# Side-chain substitutions in a nanobody against acyl carrier protein

The target is acyl carrier protein from Bacillota: MNNVEMKVVSILKEYSDKKDLSGAQILNNDFRGLGVNSLNFIKIVVAIEEEFDIVFDDSQINYELFGNVQDIVSLVEKELNNKEE

The starting nanobody, numbered sequentially rather than by an antibody scheme: QVQLVESGGGPVEAGGSLRLSCAASGRTLSIVGMAWFRQAPGKEREFLSVLLKYFSEPSIADSVKGRFTMSRDPAKITVYLQMNGLKPEDTAVYYCAALTLHRFSGSLREEEYHDWGQGTQVTVSS

A model of the two together, with the target as the first chain:
Amino acid sequence: MNNVEMKVVSILKEYSDKKDLSGAQILNNDFRGLGVNSLNFIKIVVAIEEEFDIVFDDSQINYELFGNVQDIVSLVEKELNNKEE
Amino acid sequence: QVQLVESGGGPVEAGGSLRLSCAASGRTLSIVGMAWFRQAPGKEREFLSVLLKYFSEPSIADSVKGRFTMSRDPAKITVYLQMNGLKPEDTAVYYCAALTLHRFSGSLREEEYHDWGQGTQVTVSS
Repeated sequence: MNNVEMKVVSILKEYSDKKDLSGAQILNNDFRGLGVNSLNFIKIVVAIEEEFDIVFDDSQINYELFGNVQDIVSLVEKELNNKEE
Repeated sequence: QVQLVESGGGPVEAGGSLRLSCAASGRTLSIVGMAWFRQAPGKEREFLSVLLKYFSEPSIADSVKGRFTMSRDPAKITVYLQMNGLKPEDTAVYYCAALTLHRFSGSLREEEYHDWGQGTQVTVSS
């Protein structure tokens, strides 16, 4: 796992109901599969924004539509690449 | 630390409308939601509505549903409370409050809000 993936997994482990999951199992899951409710979803997204000092666009983040953990990792990597340029 | 400033209160006649604003400043990245409460003289503080970050629709208390709506301006980190059909019993100090990442346990109970504005007075005359 790269550094972004490790940090995202660490944040998700704090809020997941399924504490026995490995980092790989978390990355290959969706938020509902991890037992993340709508309130904890917001907390996770804001924690990620704070950890990486980034801001997501409201159009990119929606609990109803946002499915898997890899999608949020990809958004973080995209925003970090934008800051470096 | 988040600073909240309410505005838009004042006197209004029964049946009238007011729009309250709450502007957030300071460490606003930590905000996970913003809410409106009110406190009438001699009464406990009453939850009115909350709008969570990344949610499109507010949760509104049954007592004011249909008359009050809540919205936000994402460009200014500002939330609004639109109050229609105002009644004398709506007379109260209206407070803006914020849920922040490090103080929010995943509950919407009043004790979860640690950042509060000073309030704006709404007085509805008959």

All structures described here, and all gains and losses in binding, are computational estimates rather than measurements.

1. With Y54->P/L101->I, binding is predicted to weaken. In the starting design, the first template, Y54 in CDR2 lies against target V45, E49, D58 and I61 and hydrogen-bonds to E49. L101 in CDR3 rests on target K43, V46 and A47. The variant cannot be placed reliably, but proline lacks tyrosine's aromatic ring and hydroxyl, and isoleucine branches closer to the backbone than leucine. Either could spoil the fit, and the template stands.

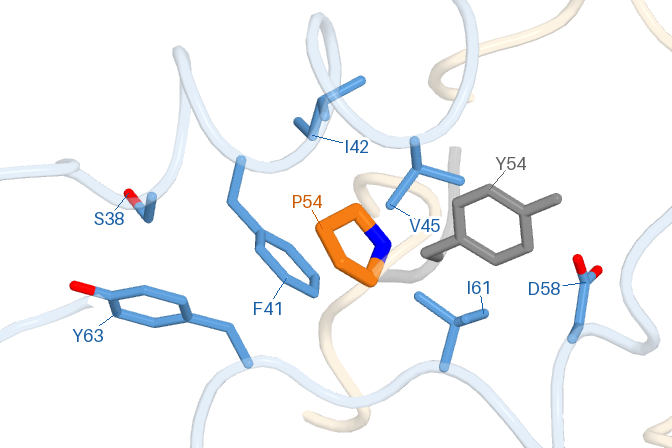
Y54->P near target V45, D58 and I61, with the old side chain gray, the new one orange and target residues blue. The close-ups each come from a single predicted structure, whose polar contacts are dashed; the discussion ignores those that don't recur across predictions.

2. Compared with the template, S30->G/V32->L is predicted to bind better. Both sites are in CDR1. Position 30 only grazes target V46 and E50, before and after, while the longer L32 keeps valine's contacts with target I42 and V46 and also reaches K43. Binder L29 settles against target E49, E50 and D53, although binder F104 loses a backbone hydrogen bond to target K43. Broader CDR1 packing plausibly explains the gain, and the pair enters the template.

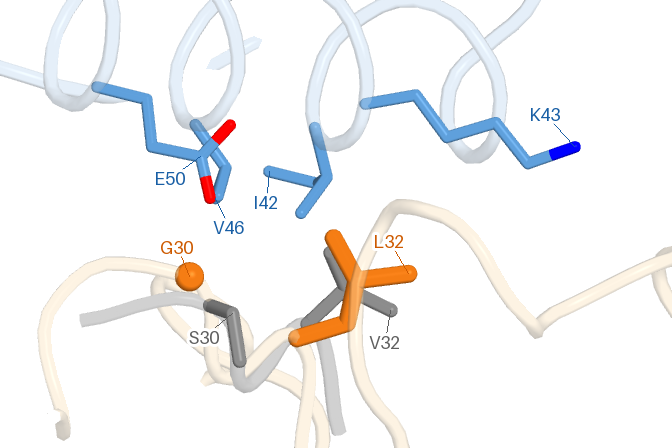
V32->L and S30->G beside target I42, K43, V46 and E50.

3. The next step is G30->D/F55->Y/F104->E/G106->S, and predicted affinity falls sharply. In the template, F55 meets target I42, F104 covers target L39 and K43, and G106 brushes L39. No dependable pose emerges for the variant. Glutamate at 104 trades a broad nonpolar face for a charge, and aspartate at 30 may be repelled by target E50, but these effects cannot be separated. None is retained.

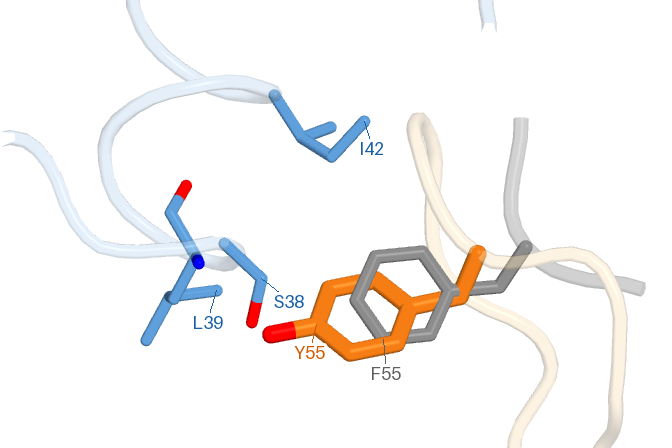
F55->Y near target S38, L39 and I42, with the variant superimposed on the template's pose.

4. With L29->I/I31->R/Y54->L/L101->E, the binder likely ranks far below the template. I31 has only a glancing contact with target V46, but Y54 now also touches target I42 and hydrogen-bonds to the backbone of target F56. Leucine cannot make tyrosine's side-chain hydrogen bonds, and glutamate at 101 would bring a charge to target V46 and A47. These explanations are inferred, since the variant's placement is uncertain. The template is unchanged.

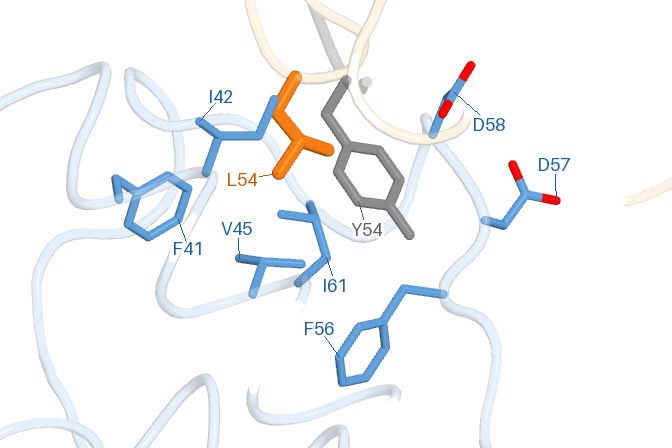
Y54->L among target I42, V45, F56, D58 and I61.

5. After R27->K/Y54->K/F55->W, the nanobody is expected to bind more loosely. R27, which began in a salt bridge with target E50, scarcely reaches it in this template, and tryptophan would add bulk at target I42. Lysine at 54 might seem suited to target E49 and D58, yet it lacks the ring that covers target V45 and I61. No reliable pose is available to test this reasoning, and the set is dropped.

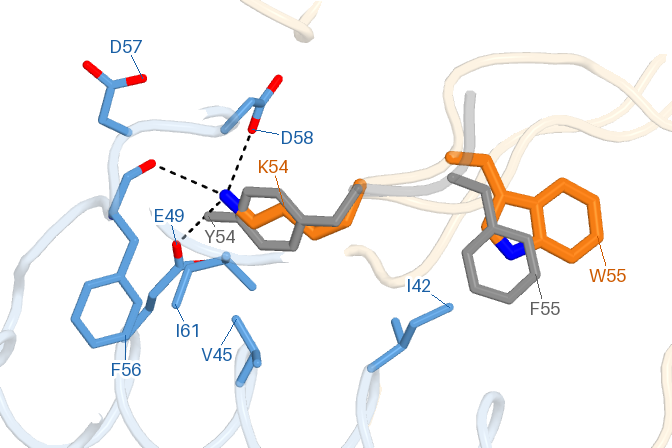
Y54->K and F55->W near target I42, V45, E49, D58 and I61.

6. With L52->F/F55->E/F104->W/S105->T, binding is predicted to improve. In CDR2, F52 packs against target L39, which leucine only skimmed, and E55 still leans on target I42 despite its charge. In CDR3, W104 keeps the contacts with target L39 and K43, while position 105 has no stable partner either way. Binder L29 slips off target E49 and E50, and binder Y54 off target I42. Greater aromatic coverage of L39 may outweigh those losses, and all four substitutions are carried forward.

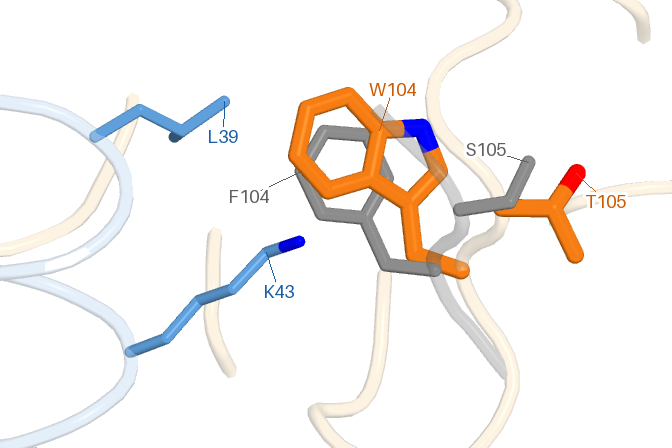
F104->W and S105->T beside target L39 and K43.

7. Set against the template, L29->N/F52->I/Y54->G gives much weaker predicted binding. N29 hydrogen-bonds to target D53 and touches target E50. Binder R72 gains a salt bridge with target D58, and binder W104 a backbone hydrogen bond to target K43. However, I52 leaves target L39 and hardly touches I42, while G54 keeps only a trace of contact with target D58. Binder E55, L101 and W104 also lose packing on target I42, Y15 and K43, respectively. The new polar bonds apparently cannot repay these losses, so the template stays.

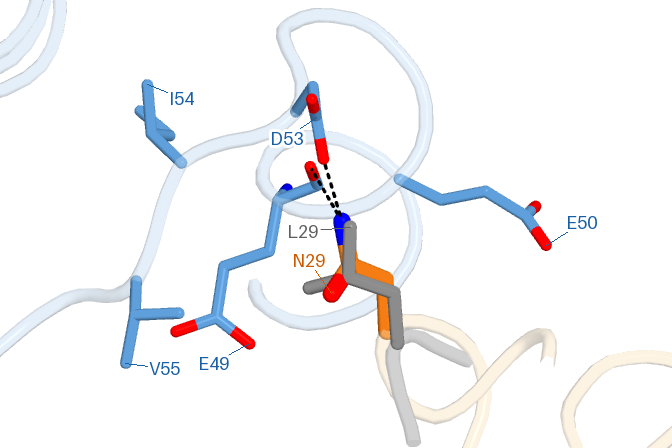
L29->N near target E49, E50 and D53.

8. For L29->F/G30->A/I31->V/F52->G, predicted affinity is greatly reduced. The template's L29 rests on target D53, and G30 and I31 sit at the fringe of target V46. The variant has no trustworthy pose. Glycine at 52 removes the ring that covers target L39, a plausible cost, although the extra bulk at 29 and 30 may also disturb CDR1. The set is discarded.

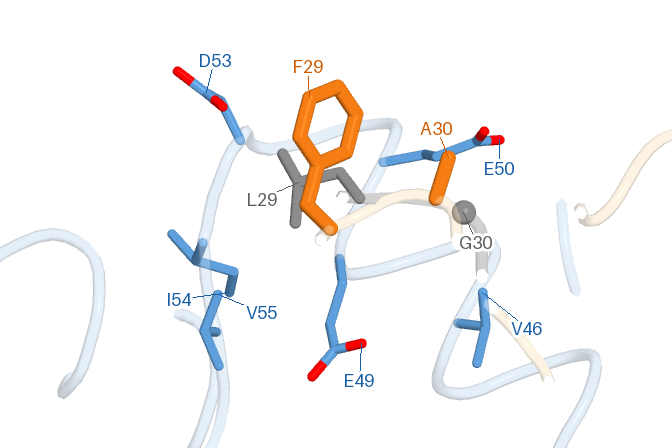
L29->F and G30->A near target V46, E49, E50 and D53, overlaid on the template's pose.

9. With L32->Q/F52->I/Y54->N/L101->V, the binder is expected to rank well below the template. All four original residues pack against the target, L32 on I42 and K43, and L101 on Y15, K43, V46 and A47. Each replacement is smaller, more polar or both. The variant finds no convincing orientation, perhaps because so much nonpolar surface is withdrawn at once. The template remains.

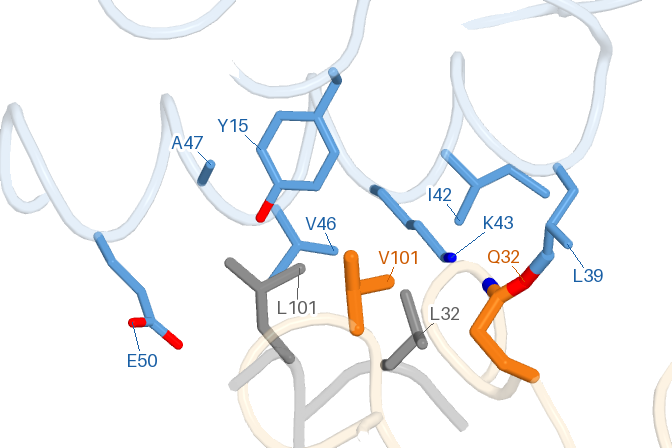
L101->V and L32->Q near target Y15, I42, K43, V46 and A47.

10. After L29->W/L101->Q, the nanobody is predicted to bind far more loosely. Tryptophan asks for much more room beside target D53. Glutamine is close to leucine in size, but would set a polar amide against target V46 and A47. With no reliable pose, either crowding or the polar mismatch could be responsible, and neither substitution is kept.

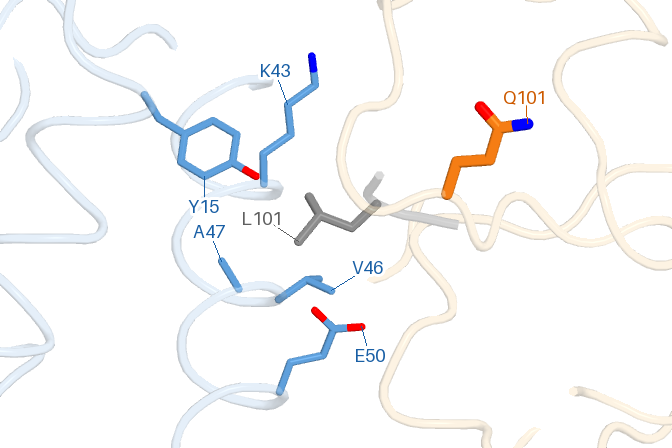
L101->Q near target Y15, K43, V46 and A47, with the variant placed on the template's pose.

11. With L29->Q/F52->S/E55->D/H102->N, modelled binding weakens markedly. In the template, H102 in CDR3 hydrogen-bonds to target E50. Asparagine can also donate a hydrogen bond, but has a different reach. Serine at 52 and aspartate at 55 offer less surface to target L39 and I42, and glutamine makes position 29 polar. The variant's contacts are unresolved, so no single cause can be assigned. The template is retained.

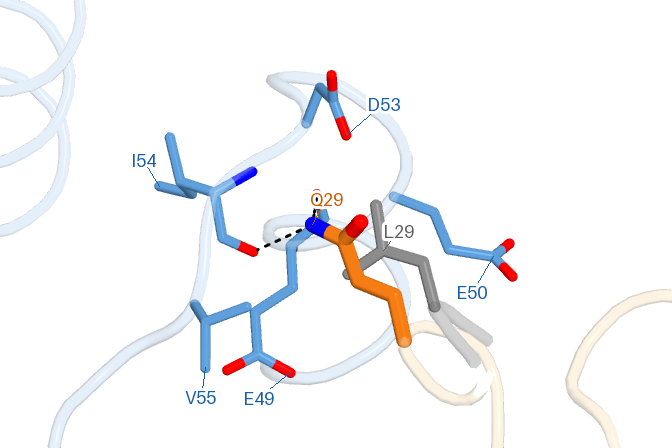
L29->Q beside target E49, E50 and D53.

12. Relative to the template, L29->V/G30->V/F52->M/L101->Y is predicted to bind far worse. The replacements are largely hydrophobic, but their shapes differ. Valine shortens position 29 and adds bulk at 30, methionine replaces the flat ring on target L39, and tyrosine enlarges the side chain facing target V46 and A47. No secure pose results, which suggests that hydrophobicity without fit is insufficient. Nothing is carried forward.

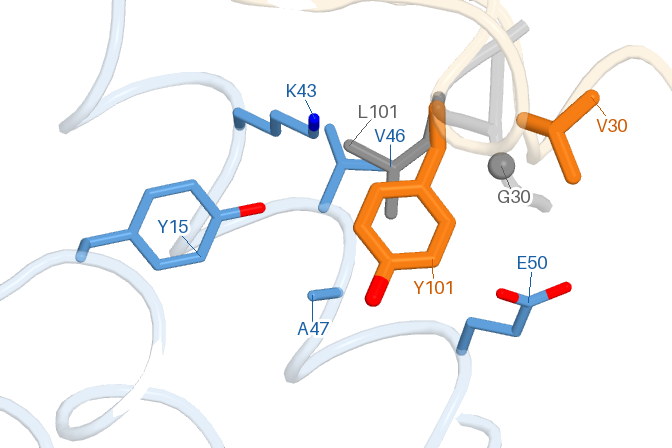
L101->Y and G30->V near target K43, V46, A47 and E50.

13. The substitutions L29->I/K53->Y/Y54->K/L101->Q bring a steep drop in predicted affinity. In the template, binder K53 forms a salt bridge with target E49, and Y54 hydrogen-bonds to the same glutamate. Exchanging the two preserves CDR2's charge but moves both the amine and the ring. Their positions probably matter, although the variant cannot be confidently placed and also alters two packing leucines. The template stands.

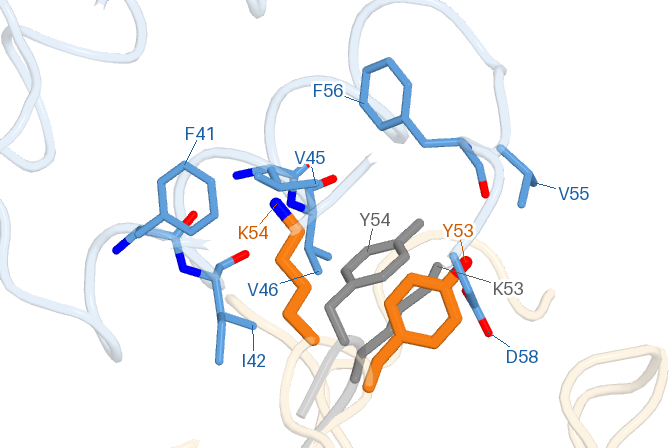
Y54->K and K53->Y near target I42, V45, V46 and D58, superimposed on the template's pose.

14. With P58->A/R103->G/R109->G, the binder likely ranks above the template. Position 58 in CDR2 and positions 103 and 109 in CDR3 make no lasting target contact, before or after. Elsewhere, binder L29 regains target E49 and binder L101 loses target Y15. These contacts do not clearly explain the gain, which may reflect altered loop conformations. All three substitutions join the template.

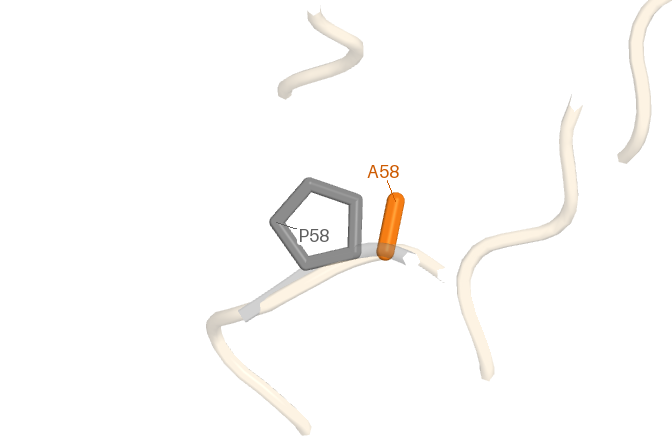
P58->A, with no target residue close enough to be drawn.

15. After T100->A/Y113->F, the nanobody is predicted to bind more tightly. Each substitution removes a hydroxyl group from CDR3, and neither position touches the target consistently in either design. The contacts offer no explanation, though an indirect effect on the loop carrying L101, H102 and W104 is possible. Both are adopted.

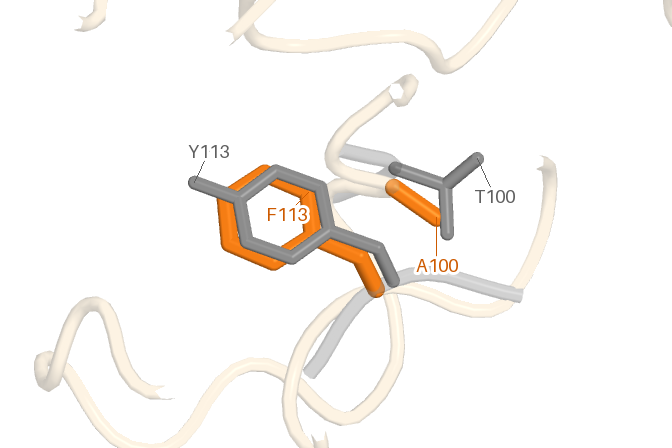
T100->A and Y113->F, with no target residue within drawing range.

16. With Y54->F/L101->Y/W104->V, binding is predicted to weaken greatly. F54 still packs against target V45, D58 and I61, but lacks the hydroxyl and loses the hydrogen bonds to target E49 and the F56 backbone. Y101 keeps target V46 and A47, leaves K43 and hydrogen-bonds to E50, while binder H102 loses its own bond to that glutamate. V104 no longer holds target L39 or K43, and binder L32 shifts from target V46 to L39. The new hydrogen bond seems merely to replace an old one amid wider losses, and the template is kept.

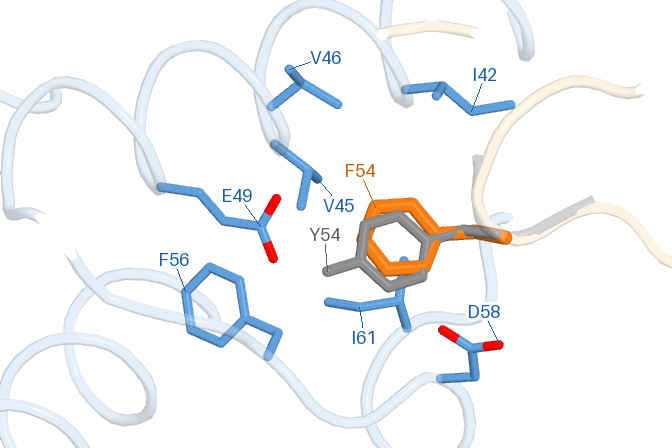
Y54->F among target V45, E49, F56, D58 and I61.

17. Against the template, K53->S/L101->W/W104->N is predicted to bind much less well. Serine cannot reproduce K53's salt bridge with target E49 or its long reach to target V46. Tryptophan may crowd the site that L101 fills, while asparagine offers target L39 and K43 little nonpolar surface. The variant has no dependable pose to distinguish these possibilities, and it is set aside.

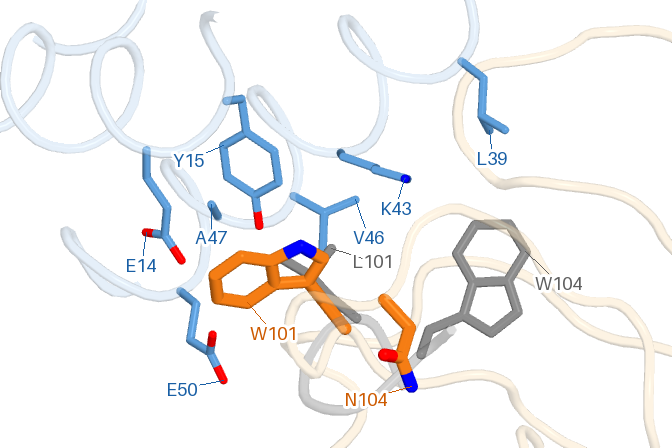
L101->W and W104->N near target L39, K43, V46 and A47, overlaid on the template's pose.

The best design overall is the template from step 15, which combines the substitutions of steps 2, 6, 14 and 15. Its interface is modelled with confidence, and it is predicted to bind far better than the starting nanobody.

Its sequence is: QVQLVESGGGPVEAGGSLRLSCAASGRTLGILGMAWFRQAPGKEREFLSVLFKYESEASIADSVKGRFTMSRDPAKITVYLQMNGLKPEDTAVYYCAALALHGWTGSLGEEEFHDWGQGTQVTVSS

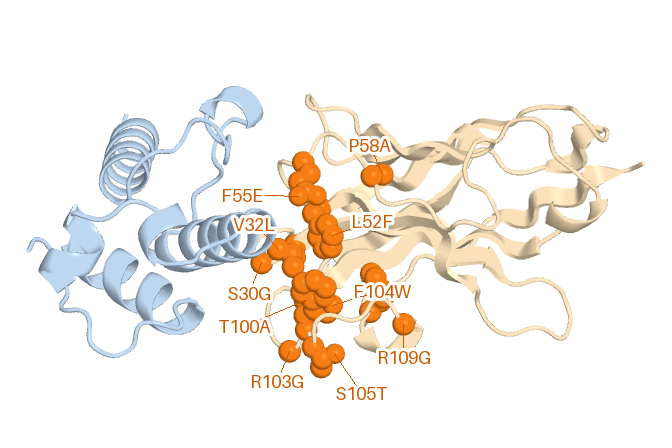
The final complex, with the target pale blue, the binder pale orange and side chains that differ from the start shown as orange spheres.

The predictions favor a binder that covers the target's helical surface from L39 to A47 with well-fitted nonpolar groups. Binder F52 and W104 bring aromatic rings to target L39, and W104 also covers K43. Binder L32 spans target I42, K43 and V46, and binder L101 fits K43, V46 and A47. Position 55 is more permissive, since either phenylalanine or glutamate can rest on target I42.

At the target's acidic edge, the predictions favor precisely placed partners. Binder K53 supplies a positive charge for E49, H102 hydrogen-bonds to E50, and L29 lies against E49 and D53. Binder Y54 serves both needs, with a ring that packs on target V45, D58 and I61 and hydrogen bonds to E49 and the F56 backbone.

The predictions disfavor replacing binder L29, Y54 or L101, even with similar residues, as well as shrinking F52 or W104, removing the charge at 53, or sacrificing packing for new polar bonds. Because every step changes several residues, these preferences are inferred from combinations. With the contacting residues preserved, substitutions at loop positions that do not touch the target can still improve predicted binding.